# Changing a nanobody against a YlxR family protein

The target is a YlxR family protein from Mycoplasmatota; the sequence may be one domain of it.

Target sequence: MKNEINYTRKCIATNQIVPINQLVRFDFVRSTNTVTLDLQKDKKGRGAYFIPATKNWELICKSRALNRTFKANISKETYEELFKQLQEVLHEQEK

The binder is a nanobody, a single antibody domain that reaches its target largely through three loops, CDR1 to CDR3.

Starting binder sequence: EVQLVESGGGVVQPGGSLRLSCVASRITDINNFMAWYRQTPGNQRDWLATIAGIDMKAYADSVKGRFTVSRDNAKNTVYLQMNSLRPEDTALYYCRDVTNNYWGQGTLVTVSS

Here is the predicted structure of the unmutated complex.
Amino acid sequence: MKNEINYTRKCIATNQIVPINQLVRFDFVRSTNTVTLDLQKDKKGRGAYFIPATKNWELICKSRALNRTFKANISKETYEELFKQLQEVLHEQEK
Amino acid sequence: EVQLVESGGGVVQPGGSLRLSCVASRITDINNFMAWYRQTPGNQRDWLATIAGIDMKAYADSVKGRFTVSRDNAKNTVYLQMNSLRPEDTALYYCRDVTNNYWGQGTLVTVSS
Repeated sequence: MKNEINYTRKCIATNQIVPINQLVRFDFVRSTNTVTLDLQKDKKGRGAYFIPATKNWELICKSRALNRTFKANISKETYEELFKQLQEVLHEQEK
Repeated sequence: EVQLVESGGGVVQPGGSLRLSCVASRITDINNFMAWYRQTPGNQRDWLATIAGIDMKAYADSVKGRFTVSRDNAKNTVYLQMNSLRPEDTALYYCRDVTNNYWGQGTLVTVSS
């Protein structure tokens, strides 16, 4: 119920501001320079959010939106790994 | 806390179609990652389909081409359109909020003549 406070965030692909339940969160930990999919929105790092759609993910990759958002060097391999994590959740292969 | 309610189950002949619905009854918006499962007696729940947002979808091989998952955010509802139904599709069908790990109570689909 605490996580059900209705708040909004900006989608880094489209700049639309939408309710949090329409967004996927990625979590960035600067000390390890790692980005992971934060499905439950309960991790403590810096967040980036997007509206899950194929075109939005393509825009994020093309524009390197995570690099801008986190002000960090996020590799192409990291983008590929995040997409794999998304696909694992879609196919019930997470963890 | 979310409560998910499935509906649309029933008895249908082989080759028929049904559309299942899943609505969240205690929150205003259904979540991004929603999935459908089914279960026969004595077996684990089998994953069928997942939807994220509007167009990010995945299907189990056993239902690909016959079942379609979709959502209508205005109605806070996720659907499973089931076509070309077979007797082996007879099961209790559940929706799941994958993000928060909530399950509905299920809706029964029986495919028989």

Residues are numbered sequentially along each chain as shown, not by an antibody scheme. All structures and all effects on binding here are computed by a predictive model; none is measured.

The modelled site has two sides. One is formed by the target's Pro19 to Val24, Leu39 to Lys41 and Ile51 to Thr54, where greasy side chains lie among exposed backbone. The other is the target's late helix, Leu86 to Glu94, which runs from greasy Leu86, Val89 and Leu90 to acidic Glu92 and Glu94. In the starting binder, CDR1 and CDR2 cover most of this surface, while Arg96 in CDR3 forms a salt bridge with target Glu92. Each candidate below is compared with the parent, meaning the best design so far. The starting binder is the first parent.

## T50K

What happens when Thr50, in the binder's CDR2, becomes lysine?

T50K is predicted to be strongly damaging, so the parent stays. Thr50 packs against target Leu90, and its side chain hydrogen-bonds to that residue's backbone. Lys50 still packs there and bonds instead to the backbones of target Val89 and Glu92, but the whole binder shifts. A longer, charged side chain probably fits poorly in this small space.

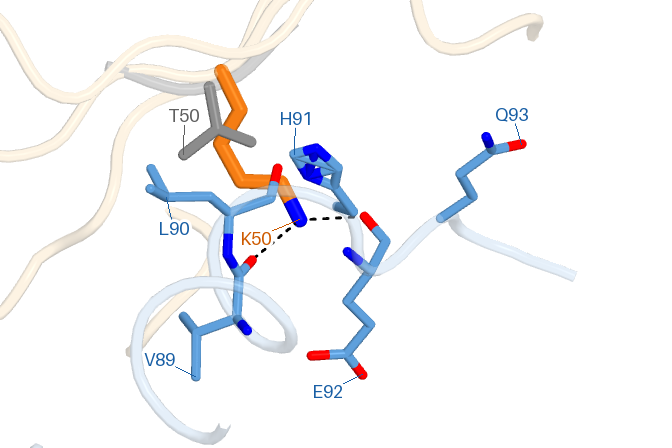
Close-up of T50K, with the old side chain in gray, the new one in orange and target residues, including Val89, Leu90 and Glu92, in blue. Here and below, any dashes link polar atoms that lie close in one sampled model; the description keeps to bonds found in a majority of the models.

## T50N and I54L

Does CDR2 accept asparagine at position 50 together with leucine at position 54?

The modelled interface deteriorates sharply with T50N and I54L, and the parent is kept. The model finds no dependable placement for this candidate, so there are no new contacts to read. The parent's Thr50 holds target Leu90, whereas its Ile54 only grazes target Pro52. Asparagine's greater polarity may suit Leu90 less well, but the pair leaves the blame unassigned.

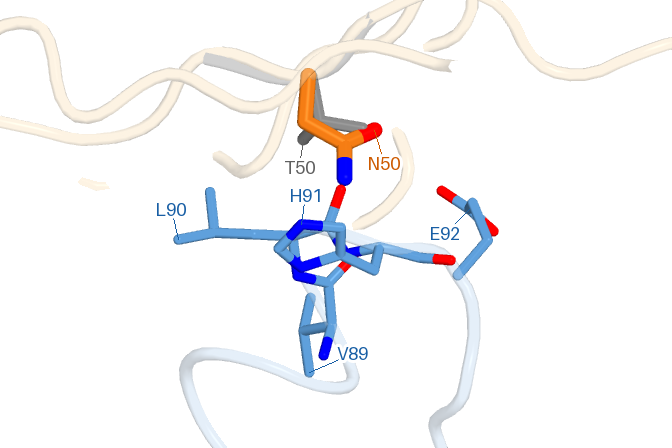
Close-up of T50N, laid onto the parent's pose, with target Val89, Leu90, His91 and Glu92.

## R96Y and T99G

What if two CDR3 residues change at once, Arg96 to tyrosine and Thr99 to glycine?

Together, R96Y and T99G are predicted to be strongly damaging; the parent remains. In the parent, Arg96 pairs with target Glu92, while Thr99 packs on target Leu39 and bonds through its own backbone to target Gln40. The candidate has no reliable pose. Tyrosine cannot replace arginine's positive charge and glycine has no side chain to pack, so either loss could contribute.

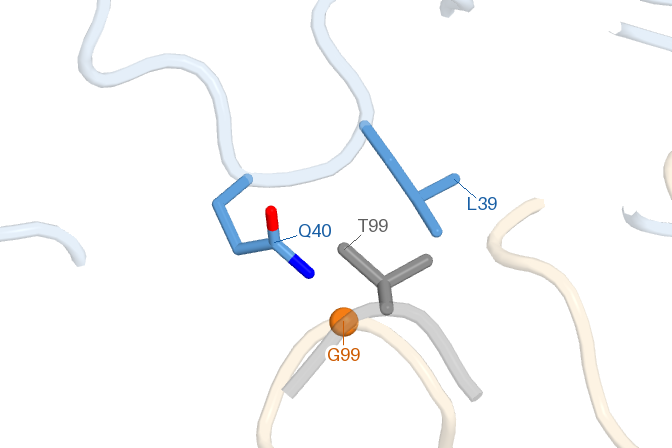
Close-up of T99G, laid onto the parent's pose, with target Leu39 and Gln40.

## G53Y and M56K

Can CDR2 carry a tyrosine at position 53 and a lysine at position 56?

Carrying both G53Y and M56K, the candidate is predicted to bind far worse, and it is not adopted. Gly53 only brushes target Pro52, but Met56 packs on target Pro52 and Ala53. No trustworthy pose emerges for the new pair. Added bulk at 53 and charge in place of a greasy side chain at 56 are both plausible causes, not separated here.

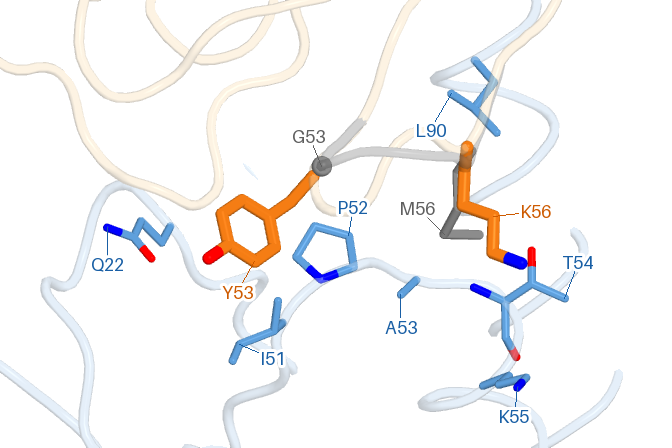
Close-up of G53Y and M56K, laid onto the parent's pose, with target Pro52, Ala53 and Leu90 among the residues drawn.

## N32T and G53R

How does the binder fare with threonine at position 32 in CDR1 and arginine at 53 in CDR2?

N32T with G53R is predicted to be damaging, and the parent stands. Asn32 pairs backbone to backbone with target Asn21, its side chain bonds to the backbones of target Asn21 and Leu23, and it packs on target Gln22 and Pro52. Thr32 keeps no lasting contact, and Arg53 merely skims target Glu58 in a different pose. The shorter Thr32 may reach less well, though Arg53 could equally have moved the binder.

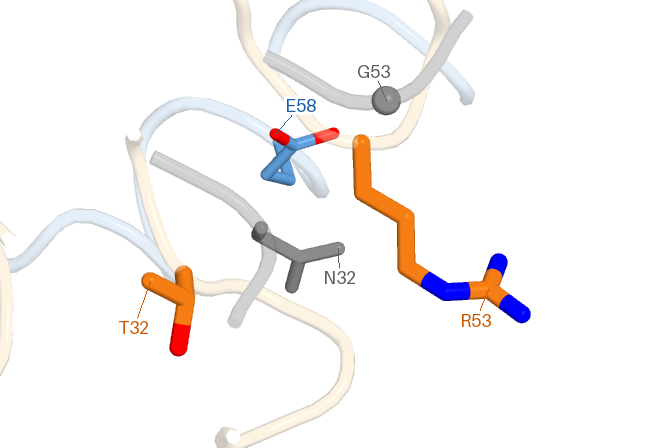
Close-up of N32T and G53R, with the old binder laid onto the new pose and target Glu58 drawn.

## G53I and A58Q

What do isoleucine at position 53 and glutamine at position 58, both in CDR2, do to the interface?

The prediction for G53I and A58Q is strongly unfavorable, leaving the parent in place. Ala58 is a small residue packed on target Leu90 and His91; Gly53 has little contact to lose. The candidate settles into no convincing pose. Both new side chains are larger, so crowding is a reasonable guess, but neither change can be judged alone.

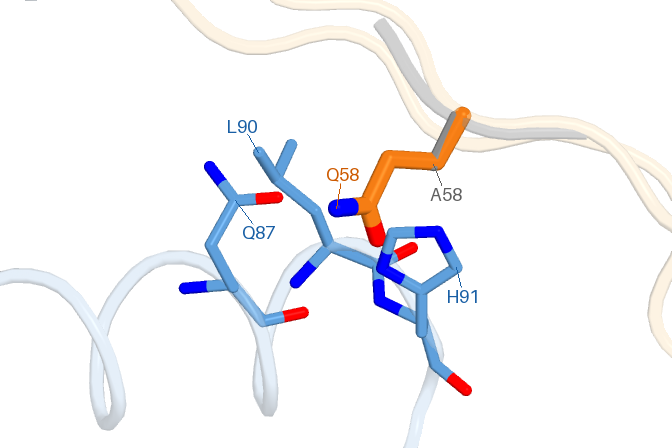
Close-up of A58Q, laid onto the parent's pose, with target Gln87, Leu90 and His91.

## F33Y and R96K

What follows when Phe33 in CDR1 becomes tyrosine and Arg96 in CDR3 becomes lysine?

F33Y and R96K together are predicted to be advantageous, and both carry forward in a new parent. Phe33 packs on target Val24, Leu39, Val89 and Leu90. Tyr33 gives up Val24 but keeps the others, and its side chain gains a hydrogen bond to the backbone of target Leu86. Lys96 preserves the salt bridge with target Glu92. Tyrosine's added polar group probably helps, although the pair shares the credit.

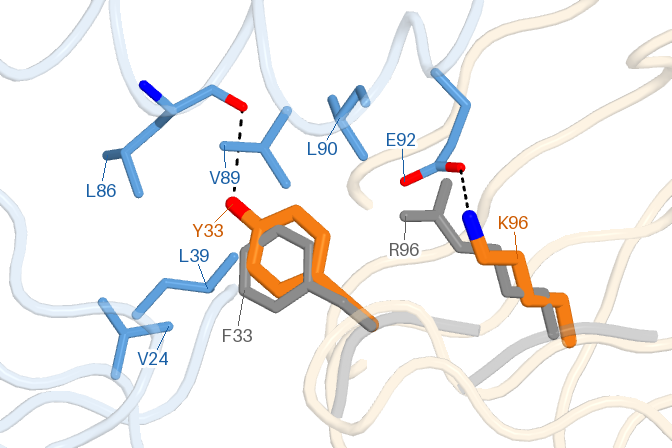
Close-up of F33Y and R96K, with target Leu39, Leu86, Val89, Leu90 and Glu92 among the residues drawn.

## N32Y

With Tyr33 and Lys96 in place, what does a tyrosine at position 32 do?

N32Y is predicted to be strongly damaging, so Asn32 stays in the parent. Tyr32 keeps the backbone pairing with target Asn21 and packs on target Gln22, Leu23, Val24 and Pro52, but loses Asn32's side-chain bond to the backbone of Leu23. Nearby, binder Tyr33 drops its packing on target Leu39 and Leu90 and bonds to the backbone of Val89 instead of Leu86. The bulkier ring may be disturbing its neighbor.

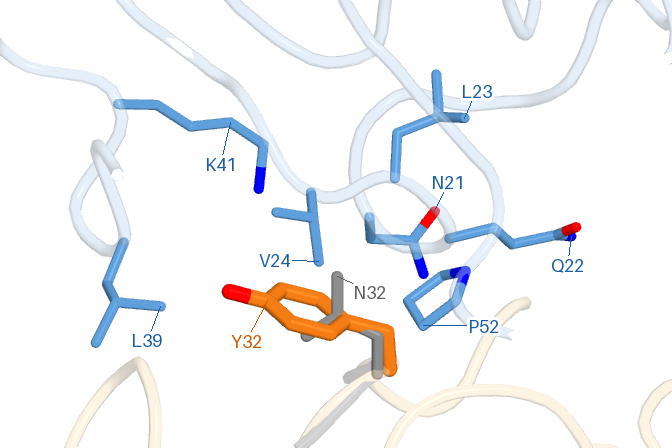
Close-up of N32Y, with target Asn21, Gln22, Leu23, Val24 and Pro52 among the residues drawn.

## N32Y and A52L

Does the same tyrosine fare differently when Ala52, in CDR2, becomes leucine as well?

Combined, N32Y and A52L are predicted to be advantageous, and the pair enters the parent. Tyr32 keeps its pairing with target Asn21, packs across to target Leu39 and bonds to that residue's backbone. Ala52 had only slight contact; Leu52 packs on target Pro52, Val89 and Leu90. Its greasy bulk probably supports the new arrangement, since N32Y alone does poorly, but A52L alone is untested.

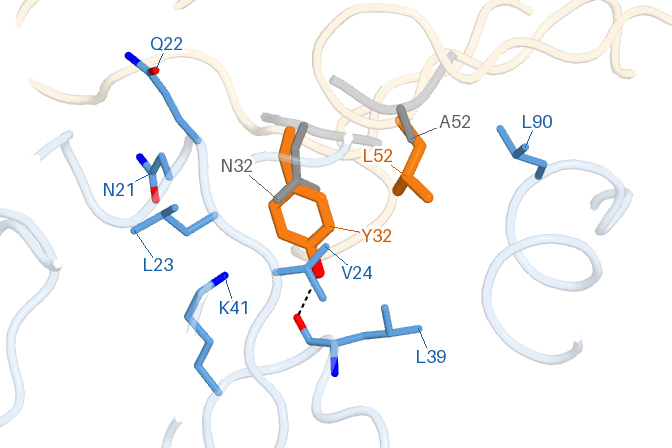
Close-up of N32Y and A52L, with target Asn21, Leu23, Val24, Leu39 and Leu90 among the residues drawn.

## N31R

What does an arginine do at position 31, next to Tyr32 in CDR1?

N31R is predicted to be strongly damaging, and the parent is retained. Asn31 itself only grazes target Asn21, and Arg31 makes no lasting contact. The losses lie beside it: binder Asp29 and Tyr32 both lose their backbone hydrogen bonds to target Asn21. New contacts from binder Trp47 and Thr50 to the target's late helix do not compensate. The large, charged side chain probably disturbs the loop.

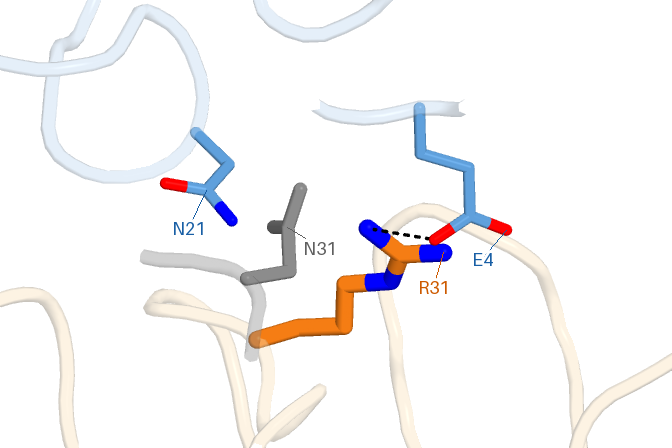
Close-up of N31R, with target Glu4 and Asn21.

## Y32D

Can a small acidic residue, aspartate, stand in for Tyr32?

Y32D is predicted to be damaging, and Tyr32 remains in the parent. Asp32 keeps the backbone pairing with target Asn21 and still packs on Asn21 and Gln22. It loses the packing on target Leu23, Val24, Leu39 and Pro52, along with the side-chain bond to Leu39's backbone. A short, charged group is likely a poor substitute for an aromatic ring on this greasy patch.

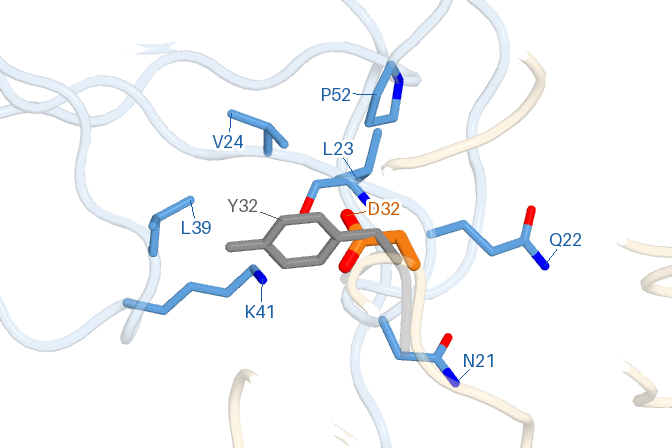
Close-up of Y32D, with target Leu23, Val24, Leu39 and Pro52 among the residues drawn.

## Y33T and I54V

What if both CDR1 and CDR2 are trimmed, Tyr33 to threonine and Ile54 to valine?

With Y33T and I54V, the modelled interface deteriorates sharply; neither is kept. Tyr33 packs on target Val89 and bonds to its backbone and to target Glu92, while Thr33 only skims Val89. Val54 keeps Ile54's backbone pairing with target Pro52 and its packing on Ala53, but loses Ile51. Tyr33's larger loss of contact makes it the likelier cause, though the two are not separated.

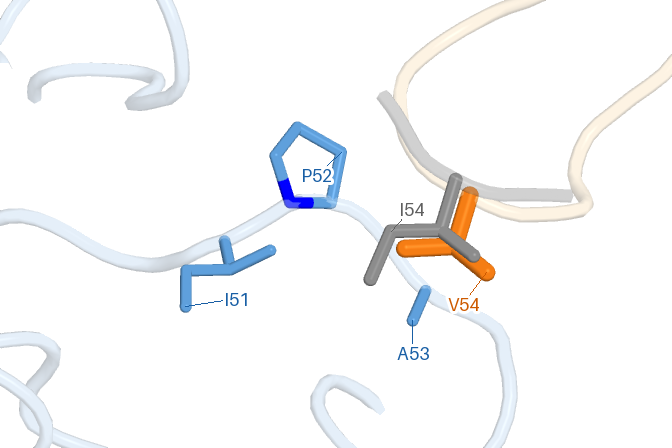
Close-up of I54V, with target Ile51, Pro52 and Ala53.

## T50V

How does position 50 respond to valine, similar in size to threonine but without its polar group?

T50V is predicted to be tolerated, with no clear gain or loss, so the parent keeps Thr50. Both side chains pack on target Leu90, and the surrounding contacts change little. In this parent Thr50 has no hydrogen bond to the target, which may be why losing its polar group costs so little.

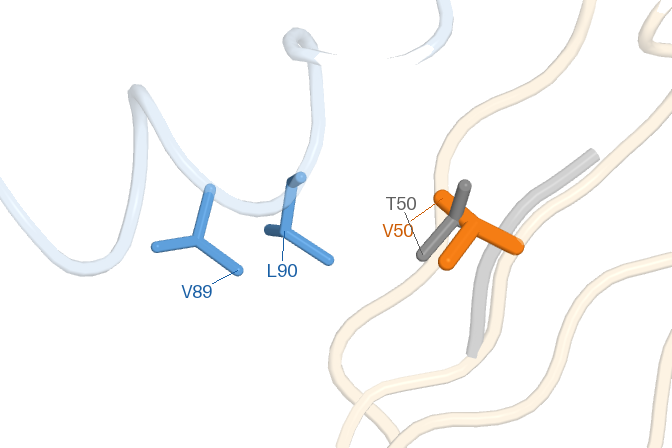
Close-up of T50V, with target Val89 and Leu90.

## L52R and D55P

What happens if Leu52 becomes arginine while Asp55, also in CDR2, becomes proline?

L52R and D55P are together predicted to be strongly damaging, and the parent is unchanged. Leu52 packs on target Pro52, Val89 and Leu90; Asp55 packs on target Ala53 and hydrogen-bonds to both the side chain and backbone of target Thr54. The candidate yields no pose worth reading. Arginine's charge suits greasy neighbors poorly and proline cannot copy aspartate's polar contacts, so both changes are suspects.

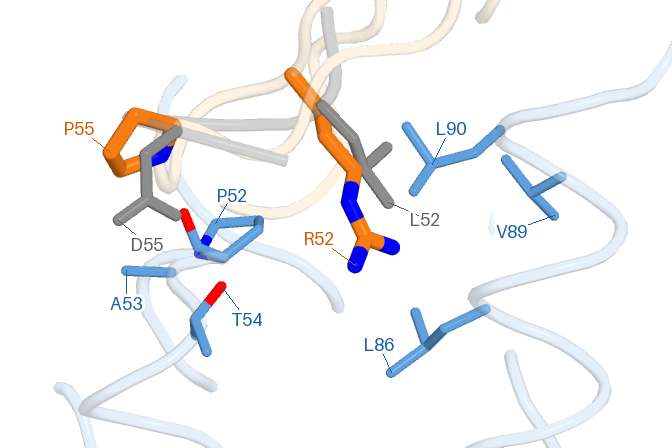
Close-up of L52R and D55P, laid onto the parent's pose, with target Pro52, Thr54, Val89 and Leu90 among the residues drawn.

## Y32F and G53R

Is phenylalanine enough at position 32, when Gly53 also becomes arginine?

For Y32F with G53R, the prediction is strongly damaging, and the parent holds. Phenylalanine keeps the ring but lacks the polar group with which Tyr32 can bond to the backbone of target Leu39. Arg53 adds length and charge where glycine only grazes target Pro52. Without a dependable pose, the contacts cannot say which change matters more.

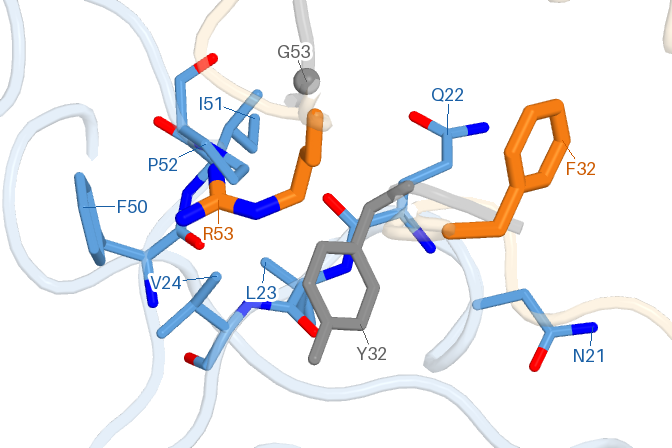
Close-up of Y32F and G53R, laid onto the parent's pose, with target Asn21, Leu23, Val24 and Pro52 among the residues drawn.

## L52R

And if Leu52 alone becomes arginine, with Asp55 left as it is?

L52R on its own is predicted to be strongly damaging, so Leu52 stays. This shows that the arginine is enough to spoil the modelled interface, whatever D55P adds. Again no reliable pose appears. The likely reason is a charged side chain replacing a greasy one against target Pro52, Val89 and Leu90.

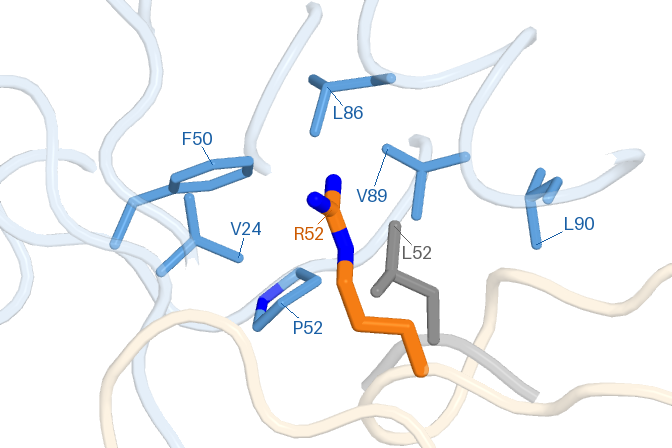
Close-up of L52R, laid onto the parent's pose, with target Pro52, Leu86, Val89 and Leu90 among the residues drawn.

## M56K

What does lysine at position 56 do without any change at Gly53?

M56K alone is predicted to be strongly damaging, and the parent keeps Met56. In this parent, Met56 packs on target Ala53 and Leu90. The lysine candidate has no confident placement, so its own contacts are unknown. Exchanging a greasy side chain for a charged one probably weakens the fit here.

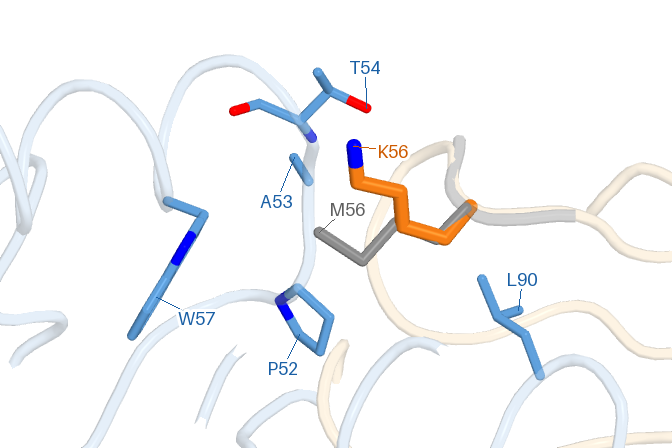
Close-up of M56K, laid onto the parent's pose, with target Ala53, Thr54 and Leu90 among the residues drawn.

## K96Y

What does tyrosine do at position 96, now that Thr99 is untouched?

K96Y is predicted to be advantageous and joins the parent. Lys96 no longer has a lasting target contact in this parent, so no salt bridge is given up. Tyr96 itself only skims target Gln93. Elsewhere, binder Asp29 packs on target Pro19 and Asn73 bonds to target Gln22, while Ala58 loses target His91. These modest shifts do not clearly explain the gain.

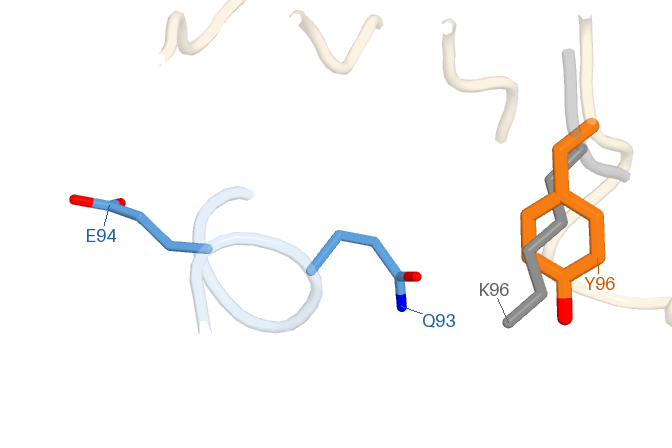
Close-up of K96Y, with target Gln93 and Glu94.

## I54P

Can proline replace Ile54 in CDR2?

I54P is predicted to be damaging, and Ile54 stays in the parent. Ile54 packs on target Ile51 and Ala53 and pairs backbone to backbone with target Pro52. Pro54 only brushes Pro52 and Ala53, and the pairing is gone. Proline's ring limits backbone hydrogen bonding, which probably accounts for much of the loss.

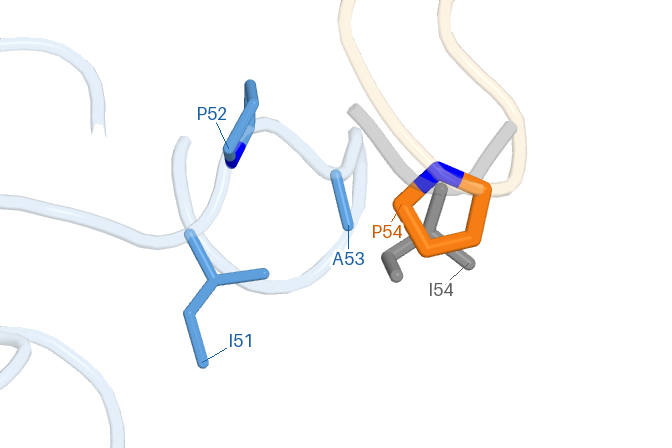
Close-up of I54P, with target Ile51, Pro52 and Ala53.

## The best design

The overall best is the parent left standing after I54P. It differs from the starting binder by N32Y, F33Y, A52L and R96Y, the last reached through lysine. It is predicted to bind far better than the start, with a confidently modelled interface, but whether it really binds is unknown.

Final binder sequence: EVQLVESGGGVVQPGGSLRLSCVASRITDINYYMAWYRQTPGNQRDWLATILGIDMKAYADSVKGRFTVSRDNAKNTVYLQMNSLRPEDTALYYCYDVTNNYWGQGTLVTVSS

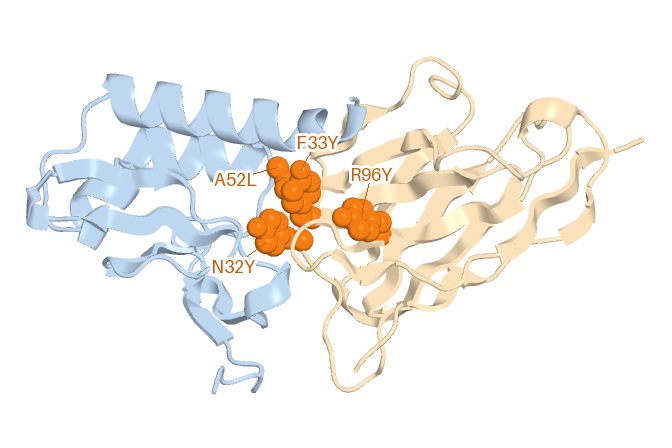
The whole final complex, with the target in pale blue, the binder in pale orange and the side chains that differ from the start as orange spheres.

## What this target wants from a binder

The predictions favor an aromatic, hydrogen-bonding CDR1 beside a greasy CDR2. At position 32, tyrosine does well beside Leu52 but poorly beside Ala52, so the two are best treated as a unit. Aspartate is too short and charged for the patch around target Leu23, Val24 and Leu39. Tyrosine is also favored at 33, facing target Val89, although its arrival was paired with R96K and its loss with I54V.

In CDR2, position 50 wants a compact side chain against target Leu90: threonine and valine serve equally, while lysine does not. Positions 52 and 56 want greasy side chains, and a positive charge at either is predicted to be strongly damaging. Position 54 favors isoleucine, which combines packing with backbone pairing to target Pro52; proline loses both. Gly53 is best left alone, with some doubt, since every larger replacement failed in company with another change.

Arginine at 31 is best avoided, even though that residue hardly meets the target, because its neighbors hold target Asn21. At 96, the salt bridge to target Glu92 seems dispensable: tyrosine is favored in the later parent, though it failed earlier alongside T99G. The broader lesson is that a side chain's value depends on its neighbors, so a change that fails in one parent may merit another trial in a later one.